# Shaping a minibinder against a Paracoccus PD(D/E)XK endonuclease domain

The target was a PD(D/E)XK endonuclease domain-containing protein from Paracoccus jeotgali. The site combined an exposed strand edge, a neighbouring hydrophobic patch and a polar rim carrying several arginines.

Target sequence, possibly one domain of the protein: MGRQLTLPGSHLWDGGPDTGHDPLRAYPEVEPNVISKRAREIGLSGELLVMSKLIRIGFTVLQPPDHLHHDLMMVWQNRLLRVQVKATTRPYKGAYRFTMSKGYRNNPLGTRPYERCDYDLAALVILPEECVFFTAERRERHCLPVSVIAQLRAHPTHSLFEALSELRQTPS

Starting 70-residue minibinder: SSRRVRRSARVIMDYFRKNASKRRARRIERQVRRILRRPGASPAEKLRALLRLLVENGFRILYISPEFLQ

The binder's strand paired with the backbone of target Val61 and Gln63, while its first and third helices and the loop before the strand covered the patch around target Leu62, Met73 and Leu80. Each candidate was made from, and compared with, the best design so far, called the parent. All the structures, gains, losses and ties described here were computational estimates, not measurements.

## The strand edge and the first helix

The first candidate combined L54F/L62V. Binder Leu54, in the third helix, only grazed target Leu62, Met73 and Leu80. The binder's own Leu62, on its strand, lay against target Met51, Val61 and Gln63. I'd call the pair a heavy loser for predicted binding. Val62 kept those contacts and the backbone pairing, but Phe54 found no stable partner and binder Val11 lost target Met73. The bulky phenylalanine seemed the likelier culprit, though it was not tested alone.

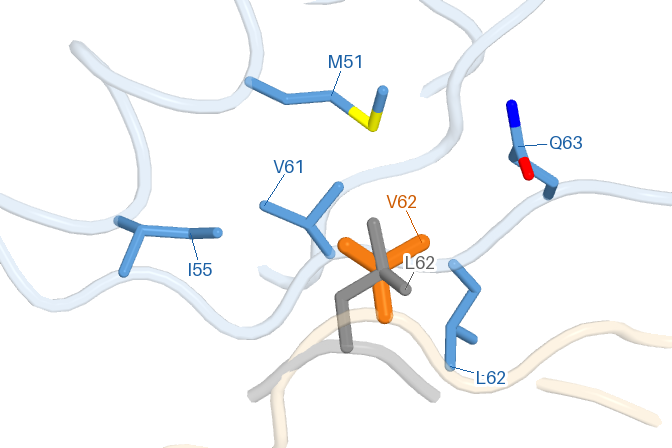
Binder L62V near target Met51, Val61 and Gln63, with the old side chain gray, the new one orange and target residues blue. Here and below, any dashes link polar atoms that lie close in one sampled model; the discussion ignores those that don't recur across predictions.

Next, I12A trimmed a first-helix side chain that rested on target Leu80. In the modelled complex, this candidate bound more favorably than the parent and replaced it. Ala12 had no lasting contact, but binder Arg4 and Ser8 both gained target Asn78, and binder Val11 reached target Arg82. Removing bulk probably let the helix settle better.

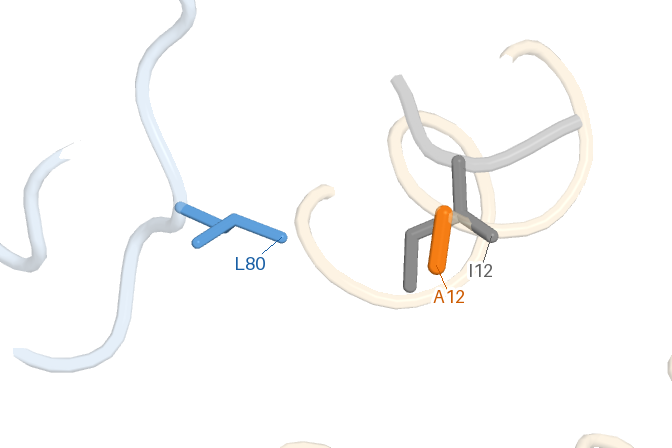
Binder I12A beside target Leu80.

S8T added a methyl group to binder Ser8, which hydrogen-bonded to the backbone of target Asn78 and Leu80. Affinity was estimated to be far lower than the parent's. Thr8 kept those bonds, and the loss of binder Arg4's packing against target Asn78 hardly explained so large a drop. A β-branched residue may have fitted poorly where the helix ran so close to the target.

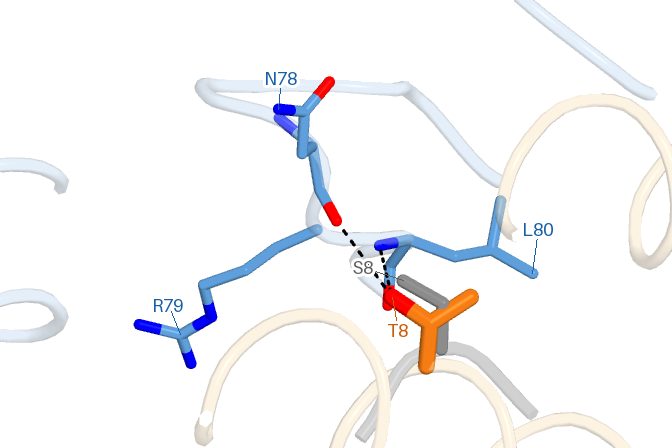
Binder S8T with target Asn78, Arg79 and Leu80.

Y15W/A44T changed binder Tyr15, which covered target Pro64, Pro65 and Met73, and Ala44, which brushed target Asn78. The computed effect on binding was an improvement, and both substitutions were carried forward. Trp15 covered the same residues, Thr44 remained peripheral, and binder Leu54 now packed against target Leu62. A broader ring plausibly suited the prolines and methionine, although the two contributions could not be separated.

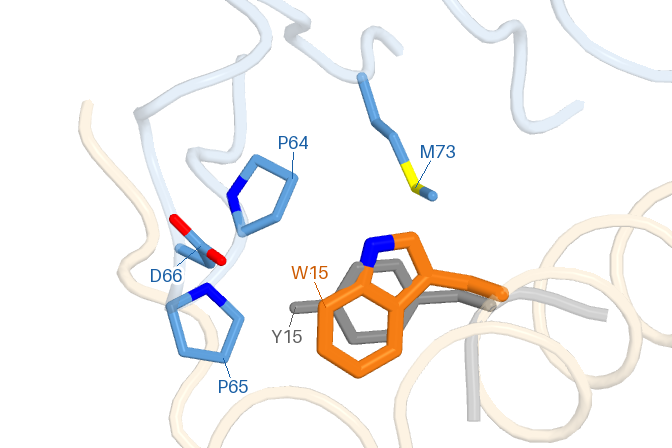
Binder Y15W with target Pro64, Pro65, Asp66 and Met73.

## The hydrophobic patch and its surroundings

In V5S/L47N/F59K/F68G, all the replaced binder residues were nonpolar. Val5 skimmed target Asn78, Leu47 leaned on it, Phe59 nestled among target Leu62, Pro64, Pro65 and Met73, and Phe68 touched target Val75. I'd call this a loser by a wide margin in predicted binding. The binder could no longer be placed reliably, presumably because so much nonpolar surface had gone.

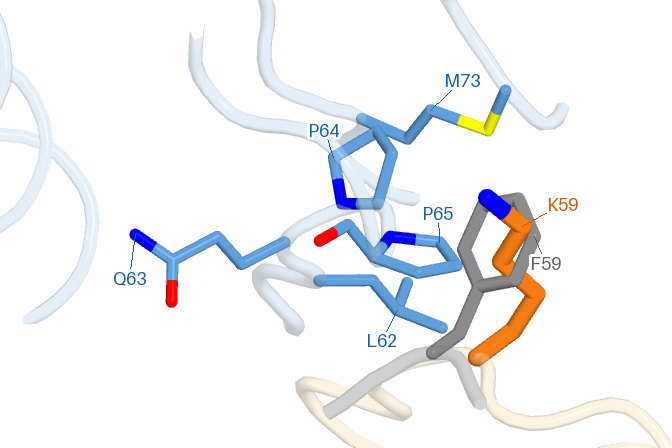
Binder F59K, laid onto the parent's pose, with target Leu62, Pro64, Pro65 and Met73.

R4L/F59I altered the same binder phenylalanine together with Arg4, which hydrogen-bonded to target Gln77 and lay along Asn78 and Arg79. In simulations, the candidate bound much less favorably than the parent. There was no trustworthy arrangement to inspect, but losing both a polar anchor and a central aromatic ring was a plausible cause.

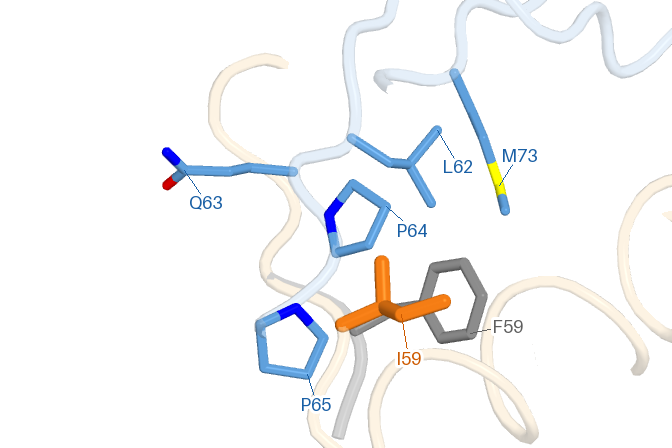
Binder F59I among target Leu62, Pro64, Pro65 and Met73.

V11Y/D14Y/W15L/F59Y redistributed the binder's aromatic residues. Val11 touched target Met73, Leu80 and Arg82, Asp14 formed a salt bridge with that arginine, and Trp15 and Phe59 shared the target's Pro64 and Pro65. Estimated affinity fell far below the parent's. The salt bridge disappeared, Leu15 kept only target Met73, and Tyr11 and Tyr59 lost target Leu80 and Leu62, respectively. Any of these losses could have contributed.

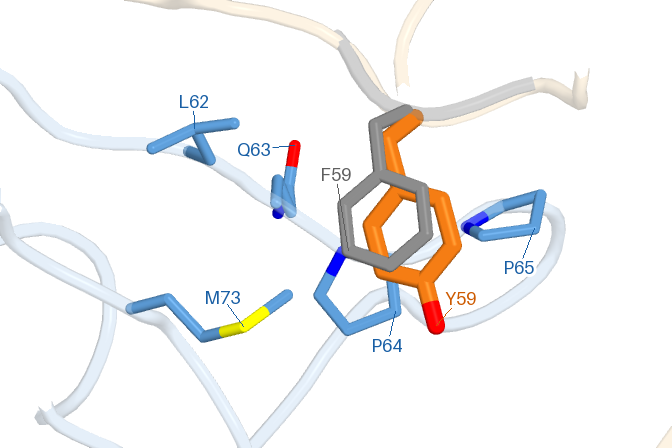
Binder F59Y with target Leu62, Pro64, Pro65 and Met73.

L51V shortened a third-helix residue that contacted target Leu62 and Val75. Its predicted effect on binding was neutral, so the parent stayed. Val51 scarcely reached target Leu62, but hydrogen bonds appeared from binder Asn19 to target His69 and from binder Thr44 to target Asn78, perhaps offsetting the lost packing.

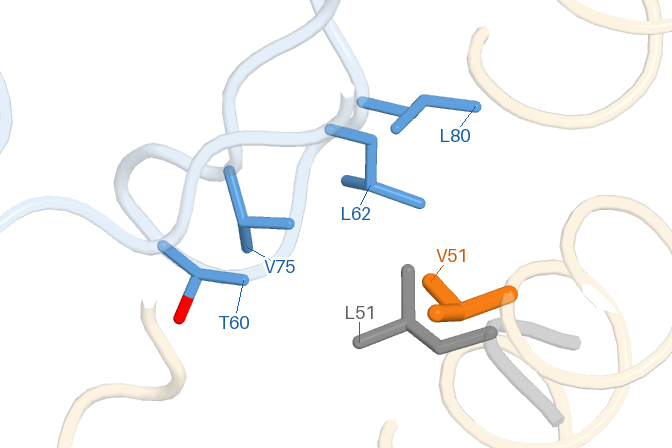
Binder L51V with target Thr60, Leu62, Val75 and Leu80.

## The loops and the polar rim

S42T changed a binder loop residue with no persistent target contact. I'd call it neutral for predicted binding, and it was not kept. Binder Arg7 and Ser65 picked up contacts elsewhere, but Thr42 itself stayed out of the interface, which probably explained the tie.

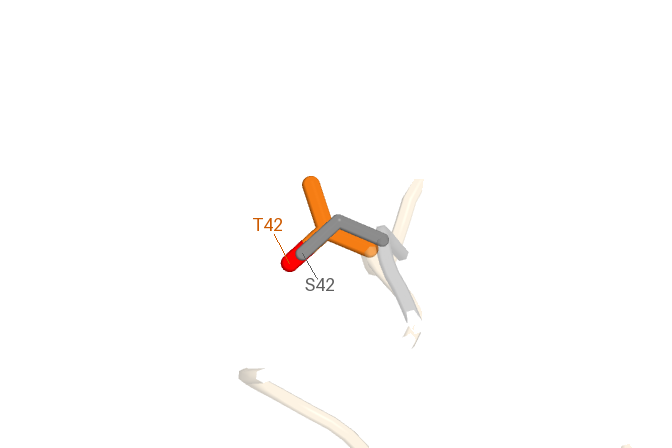
Binder S42T, with no target residue near enough to draw.

R7E/L47K/F59I/L62Q spanned the site. Binder Arg7 sat near the like-charged target Arg79, Leu47 met target Asn78, Phe59 filled the patch, and the strand's Leu62 lay against target Met51, Val61 and Gln63. The modelled candidate bound far less favorably than the parent. Glu7 formed no steady salt bridge, Ile59 retained only target Met73, and binder Ser8 lost its bond to target Leu80. New hydrogen bonds from Lys47 and Gln62 apparently could not compensate.

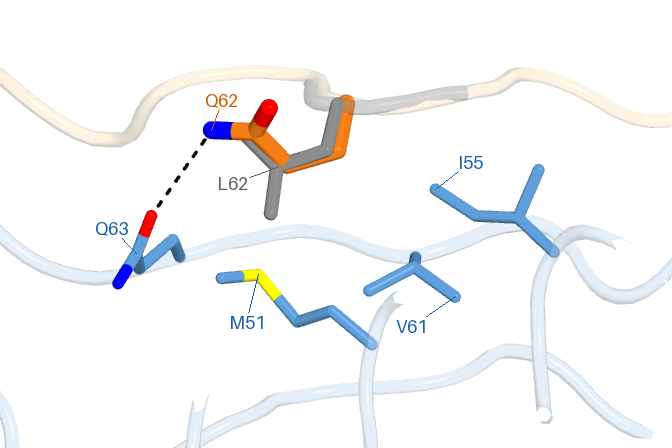
Binder L62Q with target Met51, Ile55, Val61 and Gln63.

R4H replaced the binder arginine lying along target Gln77, Asn78 and Arg79. Affinity was estimated to be close to that of the parent, which was retained. His4 hydrogen-bonded to the backbone of target Gln77 and still packed against the other two, suggesting that arginine's length and charge were dispensable here.

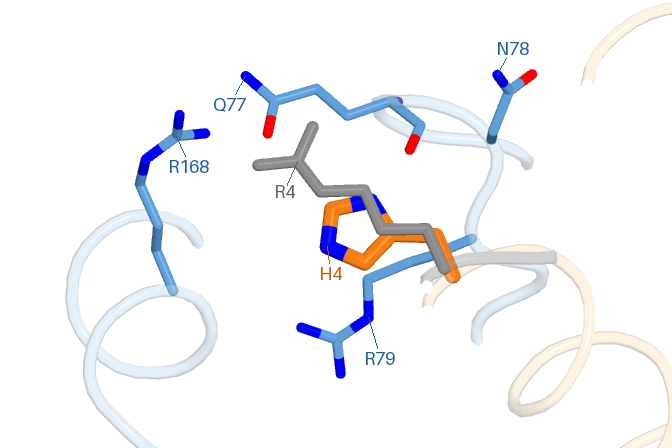
Binder R4H with target Gln77, Asn78, Arg79 and Arg168.

F68Q put an amide in place of the binder loop ring that touched target Val75. The computed effect on binding was neutral, and the parent again stood. Gln68 hydrogen-bonded to target Thr60, seemingly an even trade of packing for a polar contact.

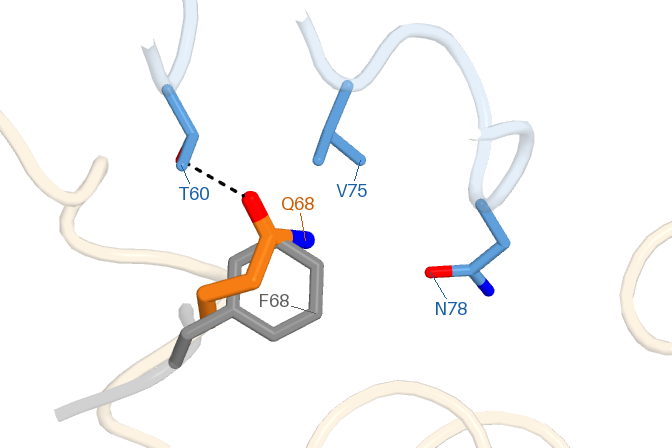
Binder F68Q with target Thr60, Val75 and Asn78.

## Side chains along the strand and helices

V11Y/W15I/L62I/Y63Q changed binder Val11 and Trp15, both over target Met73, and two strand residues: Leu62, beside target Met51, and Tyr63, across target Ile55, Gly58 and Phe59. I'd call the combination a big loser for predicted binding. The binder shifted, Ile15 kept only target Pro64, and Gln63 bonded to target Thr60 but lost the tyrosine's packing and its backbone pairing with target Val61. New bonds from binder Arg7 and Tyr11 to target Asp120 apparently did not repay that disruption.

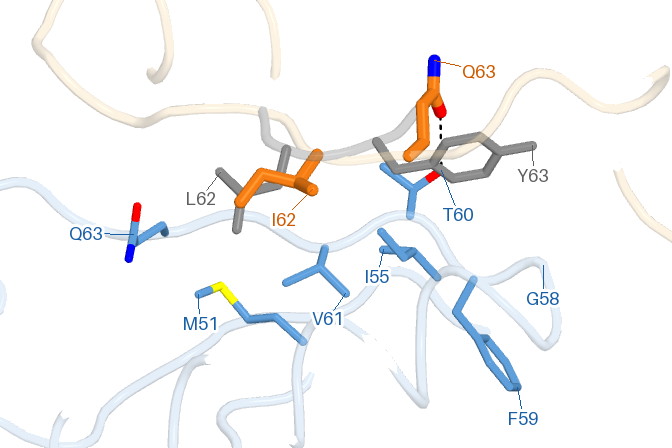
Binder L62I/Y63Q with target Met51, Ile55, Phe59, Thr60 and Val61.

W15V/L51V shrank binder Trp15, over target Pro64, Pro65 and Met73, and Leu51, against target Leu62 and Val75. In simulations it bound less favorably than the parent. Val15 touched target His70 and Met73 but neither proline. Since L51V alone had been neutral, losing the ring was the likely cause.

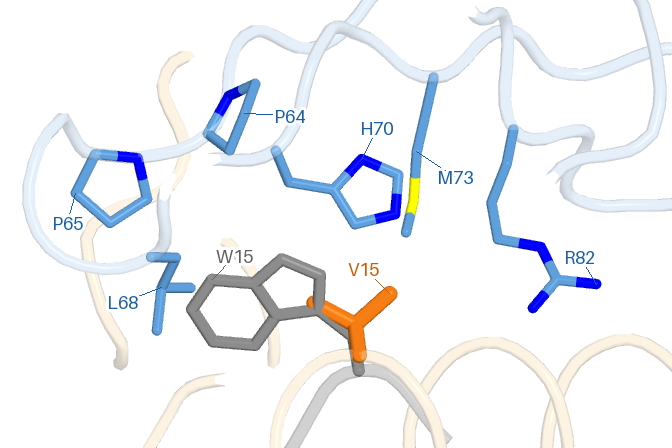
Binder W15V with target Pro64, Pro65, His70 and Met73.

L62V was then tried alone, shortening the binder leucine that met target Met51, Val61 and Gln63. Its estimated affinity was higher than the parent's, and it became the new parent. Val62 kept the backbone pairing and touched target Met51, Ile55 and Val61, while binder Arg60 gained a hydrogen bond to target Gln63. Valine's compact shape and preference for strands may have helped. This also pointed to L54F as the first candidate's problem, although the parent had changed since then.

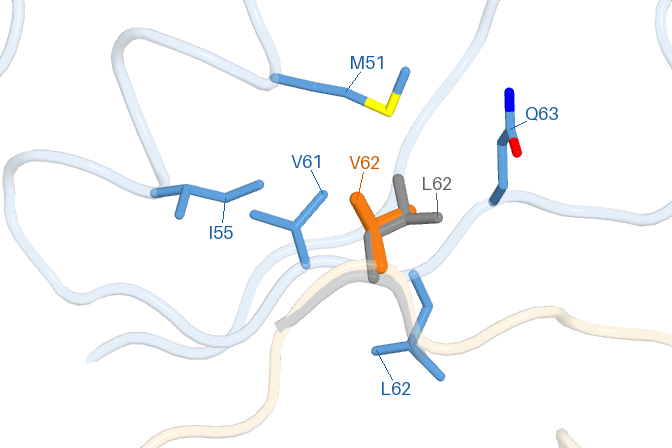
Binder L62V with target Met51, Ile55, Val61 and Gln63.

In R4D/R7F/L47V/Q70N, binder Arg4 and Arg7 both lay against target Arg79, with Arg4 also bonded to the backbone of target Gln77. Binder Leu47 touched target Asn78, and Gln70 had no regular partner. The predicted effect on binding was an improvement, and the whole set was kept. Asp4 formed salt bridges with target Arg79 and Arg168, and Phe7 packed against target Arg79 and Leu81. Val47 still met target Asn78, while Asn70 stayed free. Better charge complementarity was an attractive explanation, but none of these substitutions was tested separately.

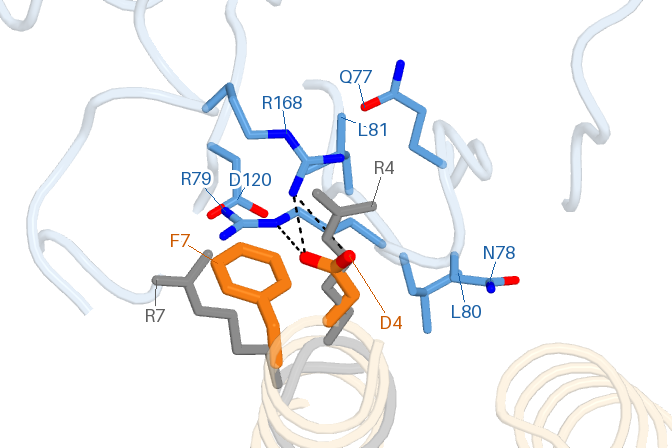
Binder R4D/R7F with target Asn78, Arg79, Leu81 and Arg168.

## The whole interface

That last candidate was the best overall, with a confidently modelled interface and predicted binding far better than the starting design's. It carried R4D/R7F/I12A/Y15W/A44T/L47V/L62V/Q70N.

Final sequence: SSRDVRFSARVAMDWFRKNASKRRARRIERQVRRILRRPGASPTEKVRALLRLLVENGFRIVYISPEFLN

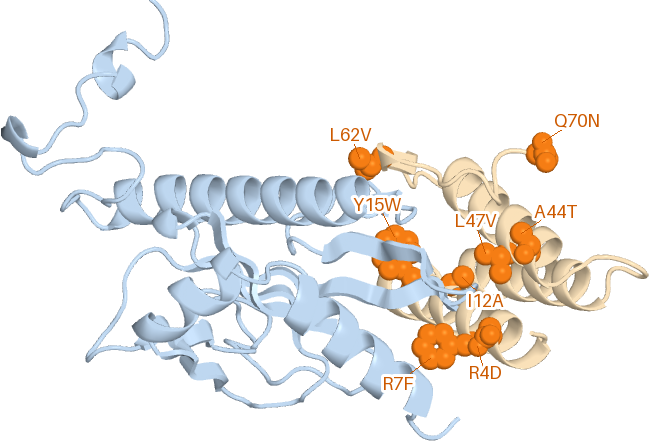
The final complex, with the target pale blue, the binder pale orange and side chains that differ from the start as orange spheres.

The predictions favored aromatic cover for target Pro64, Pro65 and Met73, supplied by binder Trp15 and Phe59 and flanked by nonpolar Val11, Leu51 and Leu54. Along the target's strand edge, they favored intact backbone pairing through binder positions 60, 62 and 63, with a compact valine at 62 and a tyrosine at 63. The first helix did best with small residues at 8 and 12: serine to bond with the target backbone, and alanine, apparently to leave room. At the rim, the best design offered Asp4 and Asp14 to the target's arginines, laid Phe7 against target Arg79 and Leu81, and paired Lys18 with target Asp118.

Binder positions 42, 51 and 68 tolerated the single substitutions tried. The predictions argued against threonine at 8 and, on the less direct evidence of combined substitutions, against phenylalanine at 54, tyrosine at 11, aliphatic residues at 15, and giving up Phe59 or Tyr63.